A tyrosine on one helix of our target, a DUF1937 domain-containing protein, was the landmark of this site. Beside it lay a leucine and two glutamates, and beyond them the edge of a sheet. Our 88-residue minibinder faced this surface with its first and third helices. Every structure and outcome here was computed, and none was tested by experiment.

The target sequence: MIYLACPYSHDDKRVRIYRFNEVNKVASELMYLGEMVFSPISHSHPIAEAGGLPLDFDYWKTFDEWFIRRCDRIVVLKLPGWRESKGVKREIEIARNFGKDIEWM

The starting binder: LRRRRRGGGGEGRRALEKLRQAVRRLLRYMLKYLSNRELPKEELKELLEKVKEIKKAIKELAKYMPSEQVRMLLRVIERMEDRVKEAL

Here is the predicted structure of the unmutated complex.
Amino acid sequence: MIYLACPYSHDDKRVRIYRFNEVNKVASELMYLGEMVFSPISHSHPIAEAGGLPLDFDYWKTFDEWFIRRCDRIVVLKLPGWRESKGVKREIEIARNFGKDIEWM
Amino acid sequence: LRRRRRGGGGEGRRALEKLRQAVRRLLRYMLKYLSNRELPKEELKELLEKVKEIKKAIKELAKYMPSEQVRMLLRVIERMEDRVKEAL
Repeated sequence: MIYLACPYSHDDKRVRIYRFNEVNKVASELMYLGEMVFSPISHSHPIAEAGGLPLDFDYWKTFDEWFIRRCDRIVVLKLPGWRESKGVKREIEIARNFGKDIEWM
Repeated sequence: LRRRRRGGGGEGRRALEKLRQAVRRLLRYMLKYLSNRELPKEELKELLEKVKEIKKAIKELAKYMPSEQVRMLLRVIERMEDRVKEAL
């Protein structure tokens, strides 16, 4: 199973929505090609909006770690700003600590 | 004389499935090996030629069978092409 990491957090809501839409497209593409995918942003974004939950990585960290531990590998979606994403950096660190393969697309 | 069937449903779906499987195999290869940046330039050039060949086949299918699935394959192969070019 793939954990599909993607930059998300940004002061501009339009950037967050763009990133959410892009990762949904990539998750759909991977699933169409036969991959088992967990996309944390595809999961957390609509739930957070429905319940007014925080959007920051620290709030979701324990949940995301639980899924990283159960995935075979993390795949980082290299959208603009991915190198500067604190969330992606921490997900990569967590994946390394669990000995998970780290791949980029 | 038997009437020729118009190409479309069956032939297009078989061509789409062949391309889907080719893209799937290529994606799995690239995710495993290109992420580690271990490939020699000669192998990257060969990979780029394979990616371009598959992209051309997808574009040709799109002329006969435009569909969301064909557009999805095109987005995937274009993303793969960009990643190979970045590695070169």

All edits were to the binder. Each variant was built on, and compared with, the working design, meaning the best one so far.

## Variant 1

We began with p.Arg28Asn/p.Val76Ile. Arg28, on the first helix, formed a salt bridge with target Glu35, while Val76, on the third, rested against target Glu29 and Leu33. Introducing the pair was predicted to raise binding, and this became the working design. Asn28 hydrogen-bonded to target Glu35 and Arg73, and Ile76 kept valine's partners. An amide can serve both an acid and a base, and isoleucine offers more nonpolar surface, so either could have helped.

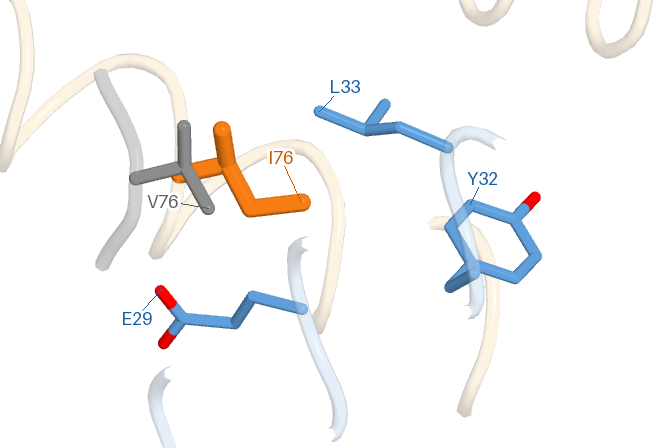
The p.Val76Ile edit near target Glu29, Tyr32 and Leu33, with the old side chain gray, the new one orange and target residues blue. In every panel, a dashed line is a polar contact in that particular model; the text follows the consensus of the predictions, so the two can differ.

## Variant 2

Next came p.Ser35His. Ser35, late in the first helix, touched target Glu103 and Trp104 and hydrogen-bonded to the latter's backbone. Binding-wise, the variant was predicted to be impaired. His35 kept only its packing against Trp104, suggesting that a ring fitted poorly at the sheet's edge.

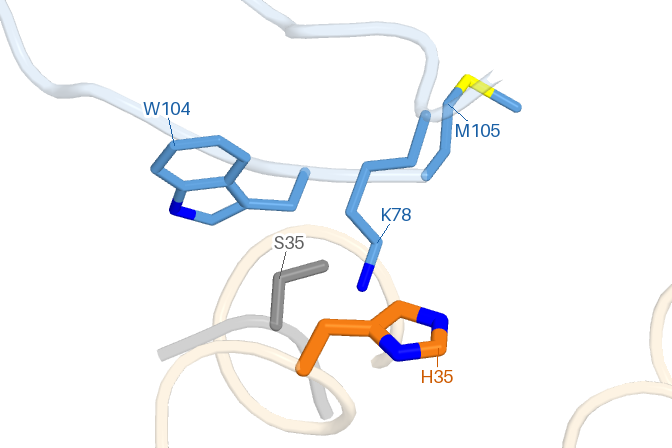
The p.Ser35His edit near target Lys78, Trp104 and Met105, with the old binder overlaid on the new pose.

## Variant 3

In p.Leu27Tyr/p.Leu31Tyr/p.Arg75His, Leu27 had grazed target Leu30 and Leu33, Leu31 had lain against target Glu103 and Met105, and Arg75 had brushed target Glu29. The prediction left the binder holding far less tightly. Both tyrosines found partners, Tyr27 hydrogen-bonding to target Arg73 and Glu103, while His75 stayed marginal. But binder Arg24 lost its bonds to target Gly34 and Glu35. Perhaps the rings displaced the first helix.

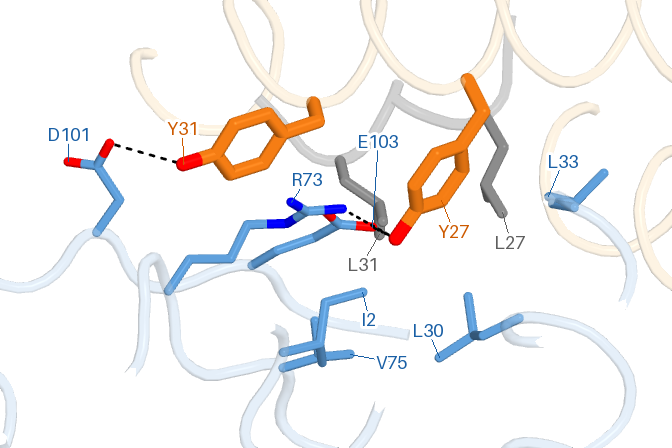
The p.Leu27Tyr/p.Leu31Tyr edits near target Leu30, Leu33, Arg73 and Glu103.

## Variant 4

Then came p.Arg24Glu. Arg24, on the first helix, hydrogen-bonded to the backbone of target Leu33 and Gly34 and paired with target Glu35. Predicted affinity after this edit was greatly reduced. Glu24 still touched Leu33, but could not donate those hydrogen bonds and brought negative charge beside Glu35. Both effects probably mattered.

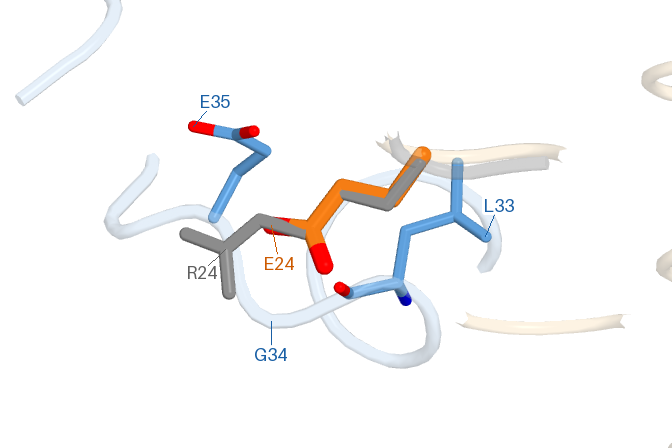
The p.Arg24Glu edit beside target Leu33, Gly34 and Glu35.

## Variant 5

With p.Arg20His/p.Leu73Lys/p.Ile76Val, both helices changed. Arg20 had hydrogen-bonded to the backbone of target Tyr32 and Leu33, Leu73 had leaned on that tyrosine, and Ile76 on target Glu29 and Leu33. Afterwards, the modelled binder held on far more loosely than the working design. His20 lost the backbone bonds, Lys73 hydrogen-bonded to Tyr32, and Val76 kept the same neighbours. Weaker anchoring and thinner nonpolar cover were both plausible causes.

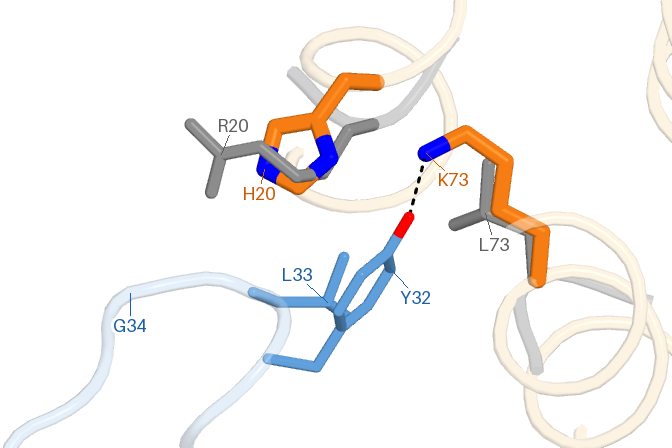
The p.Arg20His/p.Leu73Lys edits around target Tyr32, Leu33 and Gly34.

## Variant 6

The edit p.Met72Ile replaced a third-helix methionine lying across target Glu29 and Tyr32. The prediction flagged it as possibly making no difference to affinity. Ile72 retained only Tyr32, so the reach to Glu29 seemed dispensable.

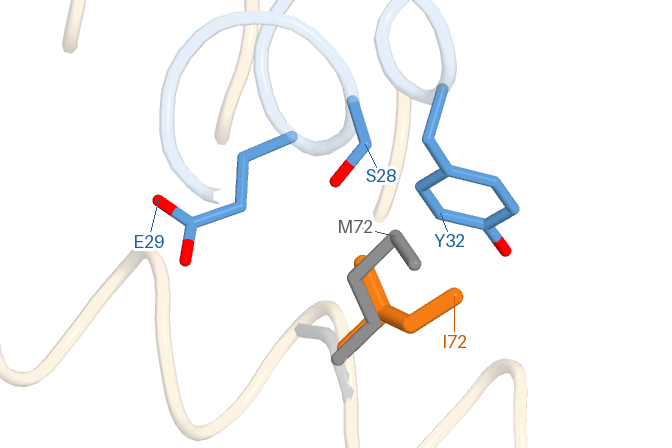
The p.Met72Ile edit near target Ser28, Glu29 and Tyr32.

## Variant 7

In p.Leu16Tyr/p.Leu31Ile, two first-helix leucines changed: Leu16, which skimmed target Tyr32, and Leu31, which met target Glu103 and Met105. Introducing them was predicted to lower binding. The new residues made much the same contacts, but binder Arg20 let go of Tyr32, and Arg24 lost its hydrogen bond to target Gly34. The helix may have shifted, though neither edit could be singled out.

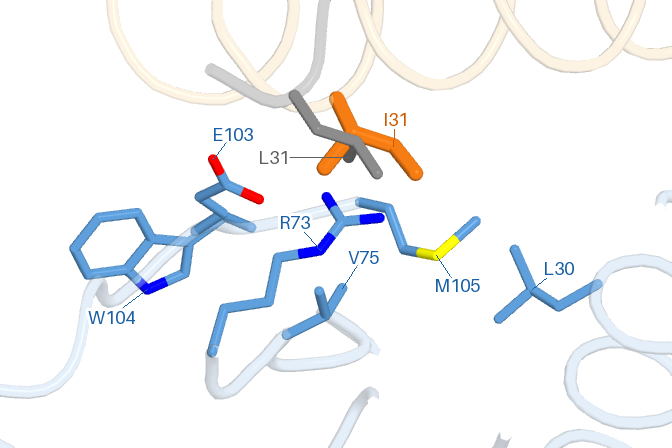
The p.Leu31Ile edit near target Val75, Glu103 and Met105.

## Variant 8

With p.Arg79His, we came to a third-helix arginine salt-bridged to target Glu29. Binding-wise, this variant was impaired in the prediction. His79 hardly reached the glutamate. Shorter and mostly uncharged, histidine was presumably a poor substitute in that ion pair.

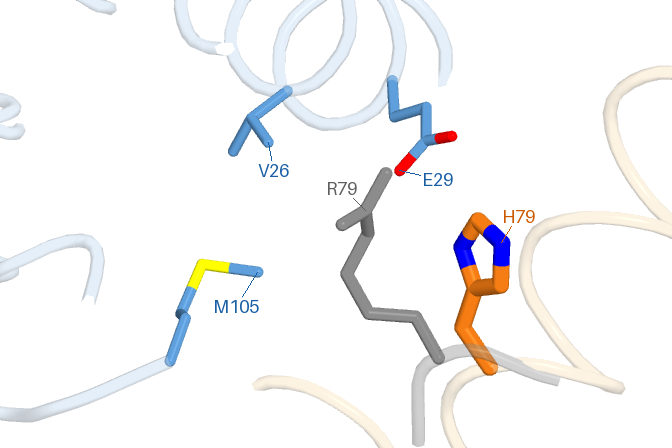
The p.Arg79His edit near target Val26, Glu29 and Met105.

## Variant 9

The edit p.Val23Thr concerned a first-helix valine nestled against target Leu33. It probably left the binder holding about as tightly, by the prediction. Thr23 kept the contact, likely because threonine has nearly valine's shape.

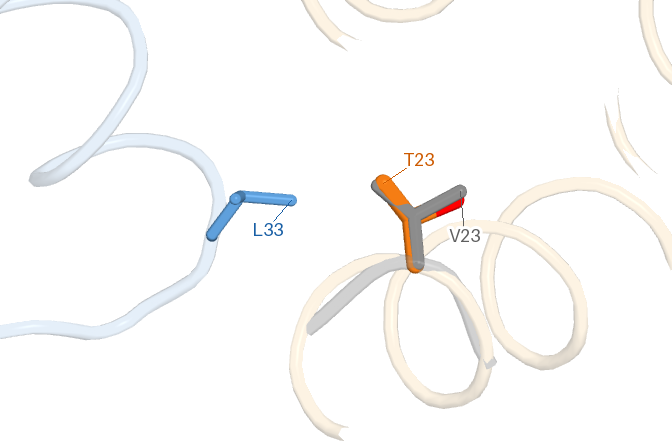
The p.Val23Thr edit beside target Leu33.

## Variant 10

In p.Leu31Arg, the leucine against target Glu103 and Met105 changed alone. Computed affinity was sharply reduced. Arg31 gained a salt bridge to Glu103 and a backbone hydrogen bond with target Trp104, but sat near the positive target Arg73. Binder Asn28 also lost its hydrogen bonds. The new bridge apparently could not pay for that repulsion and disruption.

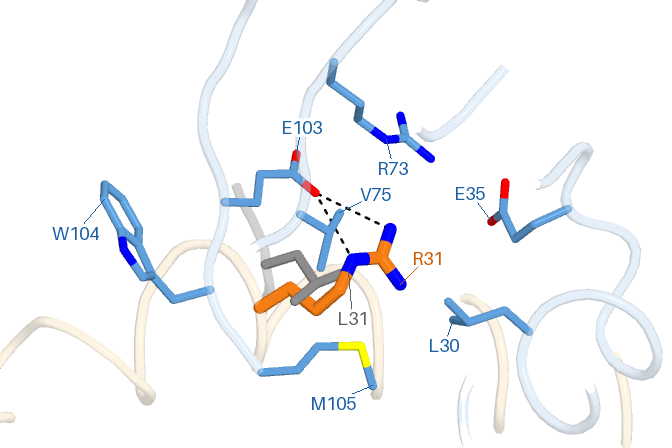
The p.Leu31Arg edit near target Arg73, Val75, Glu103 and Met105.

## Variant 11

Next was p.Leu16Glu/p.Gln69Asp/p.Arg83Phe. Leu16 had only fringed target Tyr32. On the third helix, Gln69 had rested on that tyrosine, and Arg83 had sat near the like-charged target Lys78. After these edits, the binder was predicted to hold more tightly, and it became the working design. Glu16 hydrogen-bonded to Tyr32, Asp69 stayed against it, and Phe83 settled on target Met105. Trading repulsion for nonpolar contact was an attractive explanation, but no edit was tested alone.

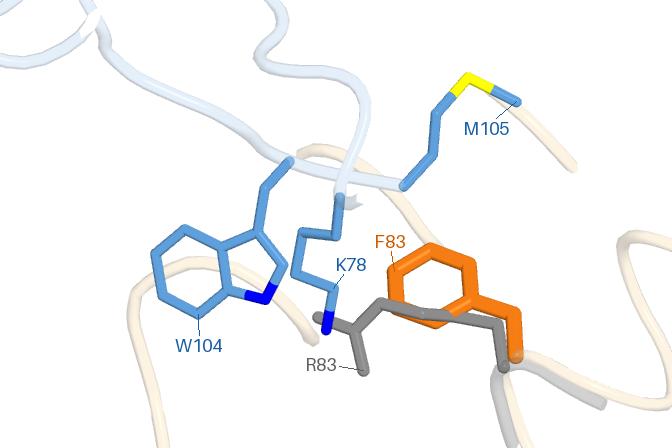
The p.Arg83Phe edit near target Lys78, Trp104 and Met105.

## Variant 12

The edit p.Leu73Phe changed the third-helix leucine against target Tyr32. It was flagged for a possible gain in predicted affinity and carried forward into the working design. Phe73 kept that partner, plausibly fitting better ring against ring. Binder Asp69 now hydrogen-bonded to Tyr32 in place of Glu16, and binder Arg75 reached target Lys25.

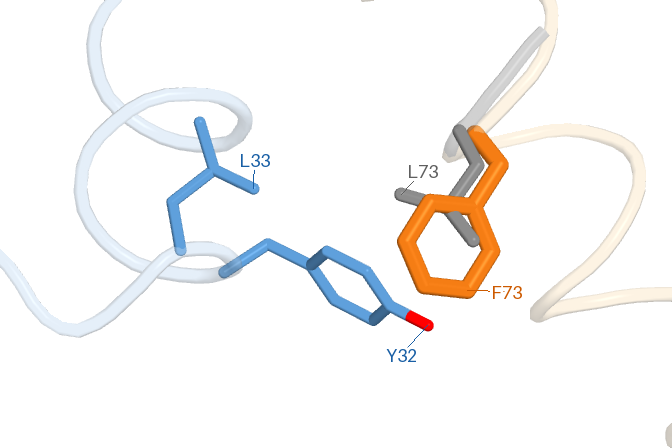
The p.Leu73Phe edit beside target Tyr32 and Leu33.

## Variant 13

In p.Leu34Val/p.Asn36Asp, at the first helix's end, Leu34 had no lasting target contact, and Asn36 only brushed target Ile102 and Glu103. Introducing both was predicted to leave binding essentially intact. Neither replacement engaged the target steadily, so there was probably little to lose.

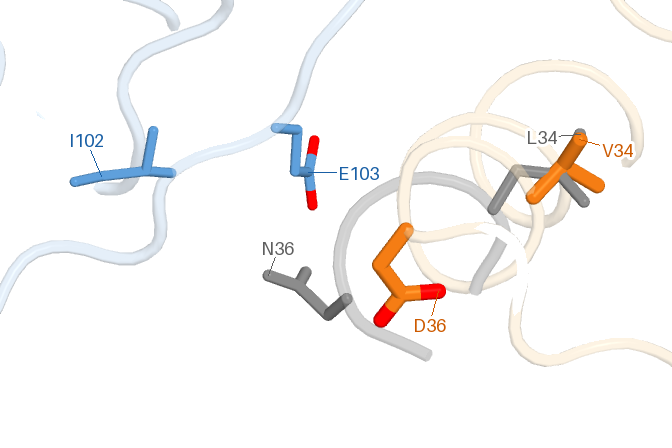
The p.Leu34Val/p.Asn36Asp edits near target Ile102 and Glu103.

## Variant 14

Then p.Leu34Val/p.Arg75Gln combined that disengaged leucine with a third-helix arginine, which by now hydrogen-bonded to target Lys25 and Ser28 and paired with target Glu29. Binding-wise, the modelled variant was roughly unchanged. Val34 made no steady contact, and Gln75 touched and hydrogen-bonded to Glu29. A neutral donor seemed sufficient here.

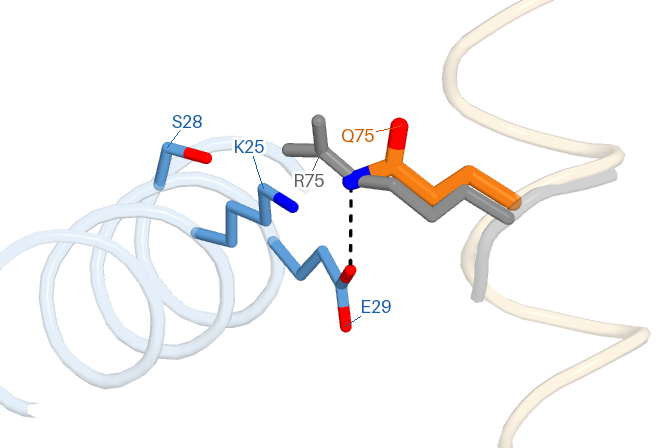
The p.Arg75Gln edit near target Lys25, Ser28 and Glu29.

## Variant 15

The set p.Leu34Val/p.Ser35Gly/p.Arg75Gln repeated those edits and also removed the serine hydrogen-bonded to target Trp104. This probably left predicted binding about as tight as the working design's. Val34 and Gln75 behaved as before, while Gly35 only skimmed target Lys78 and Trp104. The serine's bond thus looked optional, and histidine's earlier trouble more likely reflected bulk.

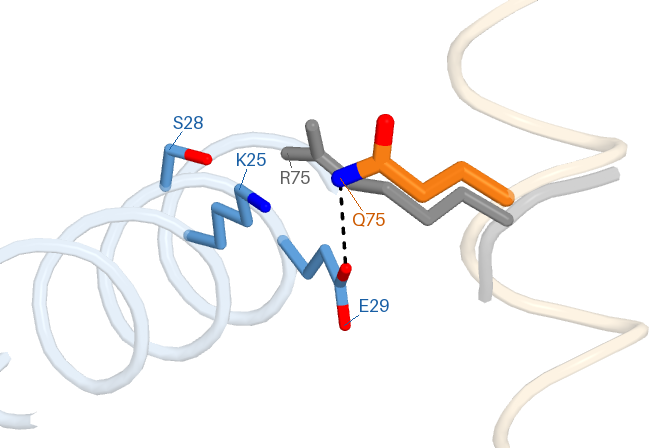
The p.Arg75Gln edit in this variant, with target Lys25, Ser28 and Glu29.

## Variant 16

In p.Ile76Thr/p.Phe83Trp, Ile76 had covered target Glu29 and Leu33, and Phe83 target Met105. Expected affinity was greatly reduced. Thr76 scarcely met its partners, whereas Trp83 touched both Met105 and target Trp104. A smaller, polar residue at the interface's centre was the likelier culprit, though the larger ring could have contributed.

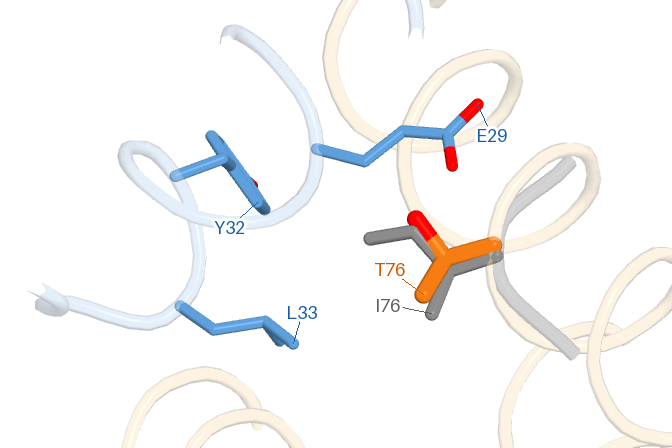
The p.Ile76Thr edit near target Glu29, Tyr32 and Leu33.

## Variant 17

With p.Leu31Ser/p.Ser35Gly, we revisited the leucine against target Glu103 and Met105 and the serine bonded to target Trp104. Afterwards, the binder was predicted to hold about as tightly as the working design. Gly35 made little contact, but Ser31 hydrogen-bonded to Glu103 and, backbone to backbone, to Trp104, while binder Leu27 reached Met105. Smaller side chains may have let the helix approach and compensate.

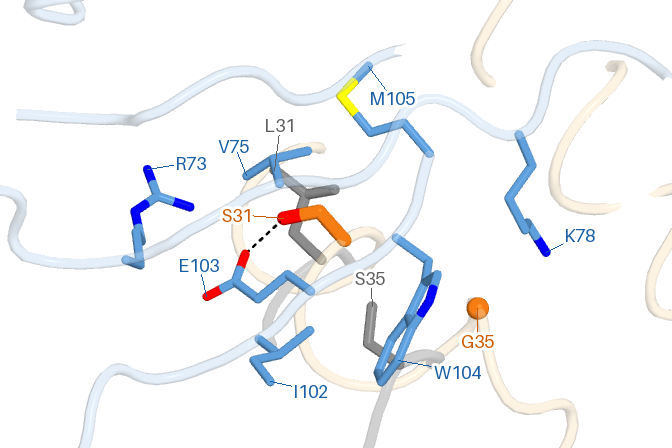
The p.Leu31Ser/p.Ser35Gly edits near target Glu103, Trp104 and Met105.

## Variant 18

In p.Arg24Val/p.Ser35His, Arg24 had gripped target Leu33, Gly34 and Glu35, and Ser35 had met target Glu103 and Trp104. The flag was for a possible large loss of predicted affinity. The binder could not be placed reliably, so no new contacts could be read. Earlier variants suggested that both edits contributed.

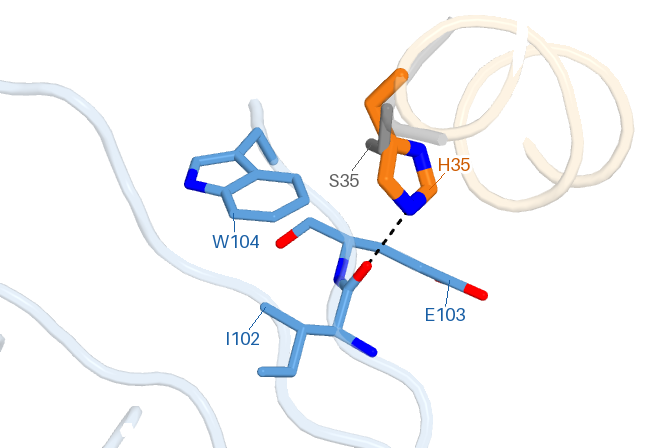
The p.Ser35His edit with target Ile102, Glu103 and Trp104.

## Variant 19

The edit p.Asn36Asp, now alone, changed the asparagine that grazed target Ile102 and Glu103. Introducing it was predicted to leave binding much as it was. Asp36 just brushed Ile102, probably too peripheral for its charge to matter.

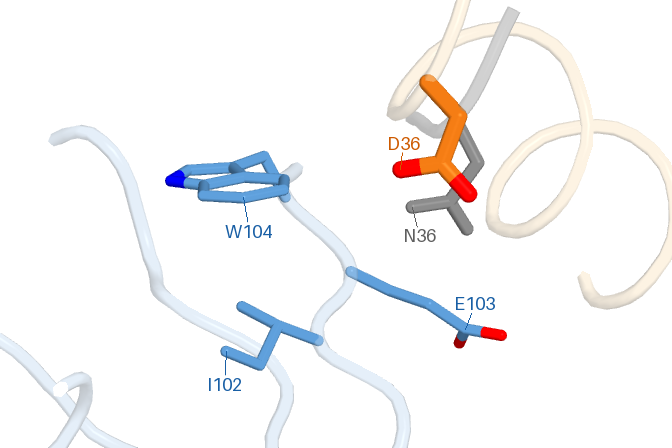
The p.Asn36Asp edit near target Ile102, Glu103 and Trp104.

## What the predictions favored

The best design was variant 12, carrying p.Leu16Glu/p.Arg28Asn/p.Gln69Asp/p.Leu73Phe/p.Val76Ile/p.Arg83Phe. Its interface was modelled with confidence, and its predicted binding was far better than the starting binder's.

Its sequence: LRRRRRGGGGEGRRAEEKLRQAVRRLLNYMLKYLSNRELPKEELKELLEKVKEIKKAIKELAKYMPSEDVRMFLRIIERMEDFVKEAL

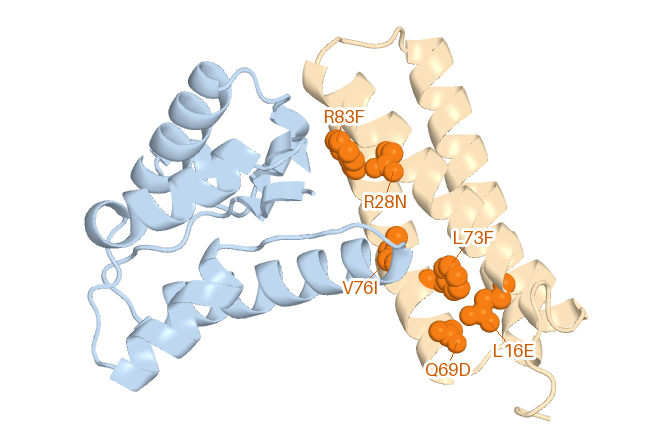
The final complex, with the target pale blue, the binder pale orange and side chains that differ from the start as orange spheres.

So what did this target want? Around its Tyr32 and Leu33, the predictions favored nonpolar cover from the binder, with an aromatic ring at 73 and, less certainly, isoleucine at 76. They favored arginine at binder position 24, facing target Gly34 and Glu35, and at 79, facing target Glu29. Binder Arg20 on the target's backbone, Asn28 between target Glu35 and Arg73, Asp69 at target Tyr32 and Phe83 on target Met105 also belonged to the preferred design, though none was tested alone.

Along the sheet's edge, the predictions favored modest side chains: leucine at binder position 31, or serine there with glycine at 35, and serine or glycine at 35 itself. Binder positions 23, 34, 36, 72 and 75 tolerated mild substitutions. The things to avoid were an acid at 24, arginine at 31, histidine at 35 or 79 and, on evidence from combined edits, paired tyrosines at 27 and 31 or a small polar residue at 76.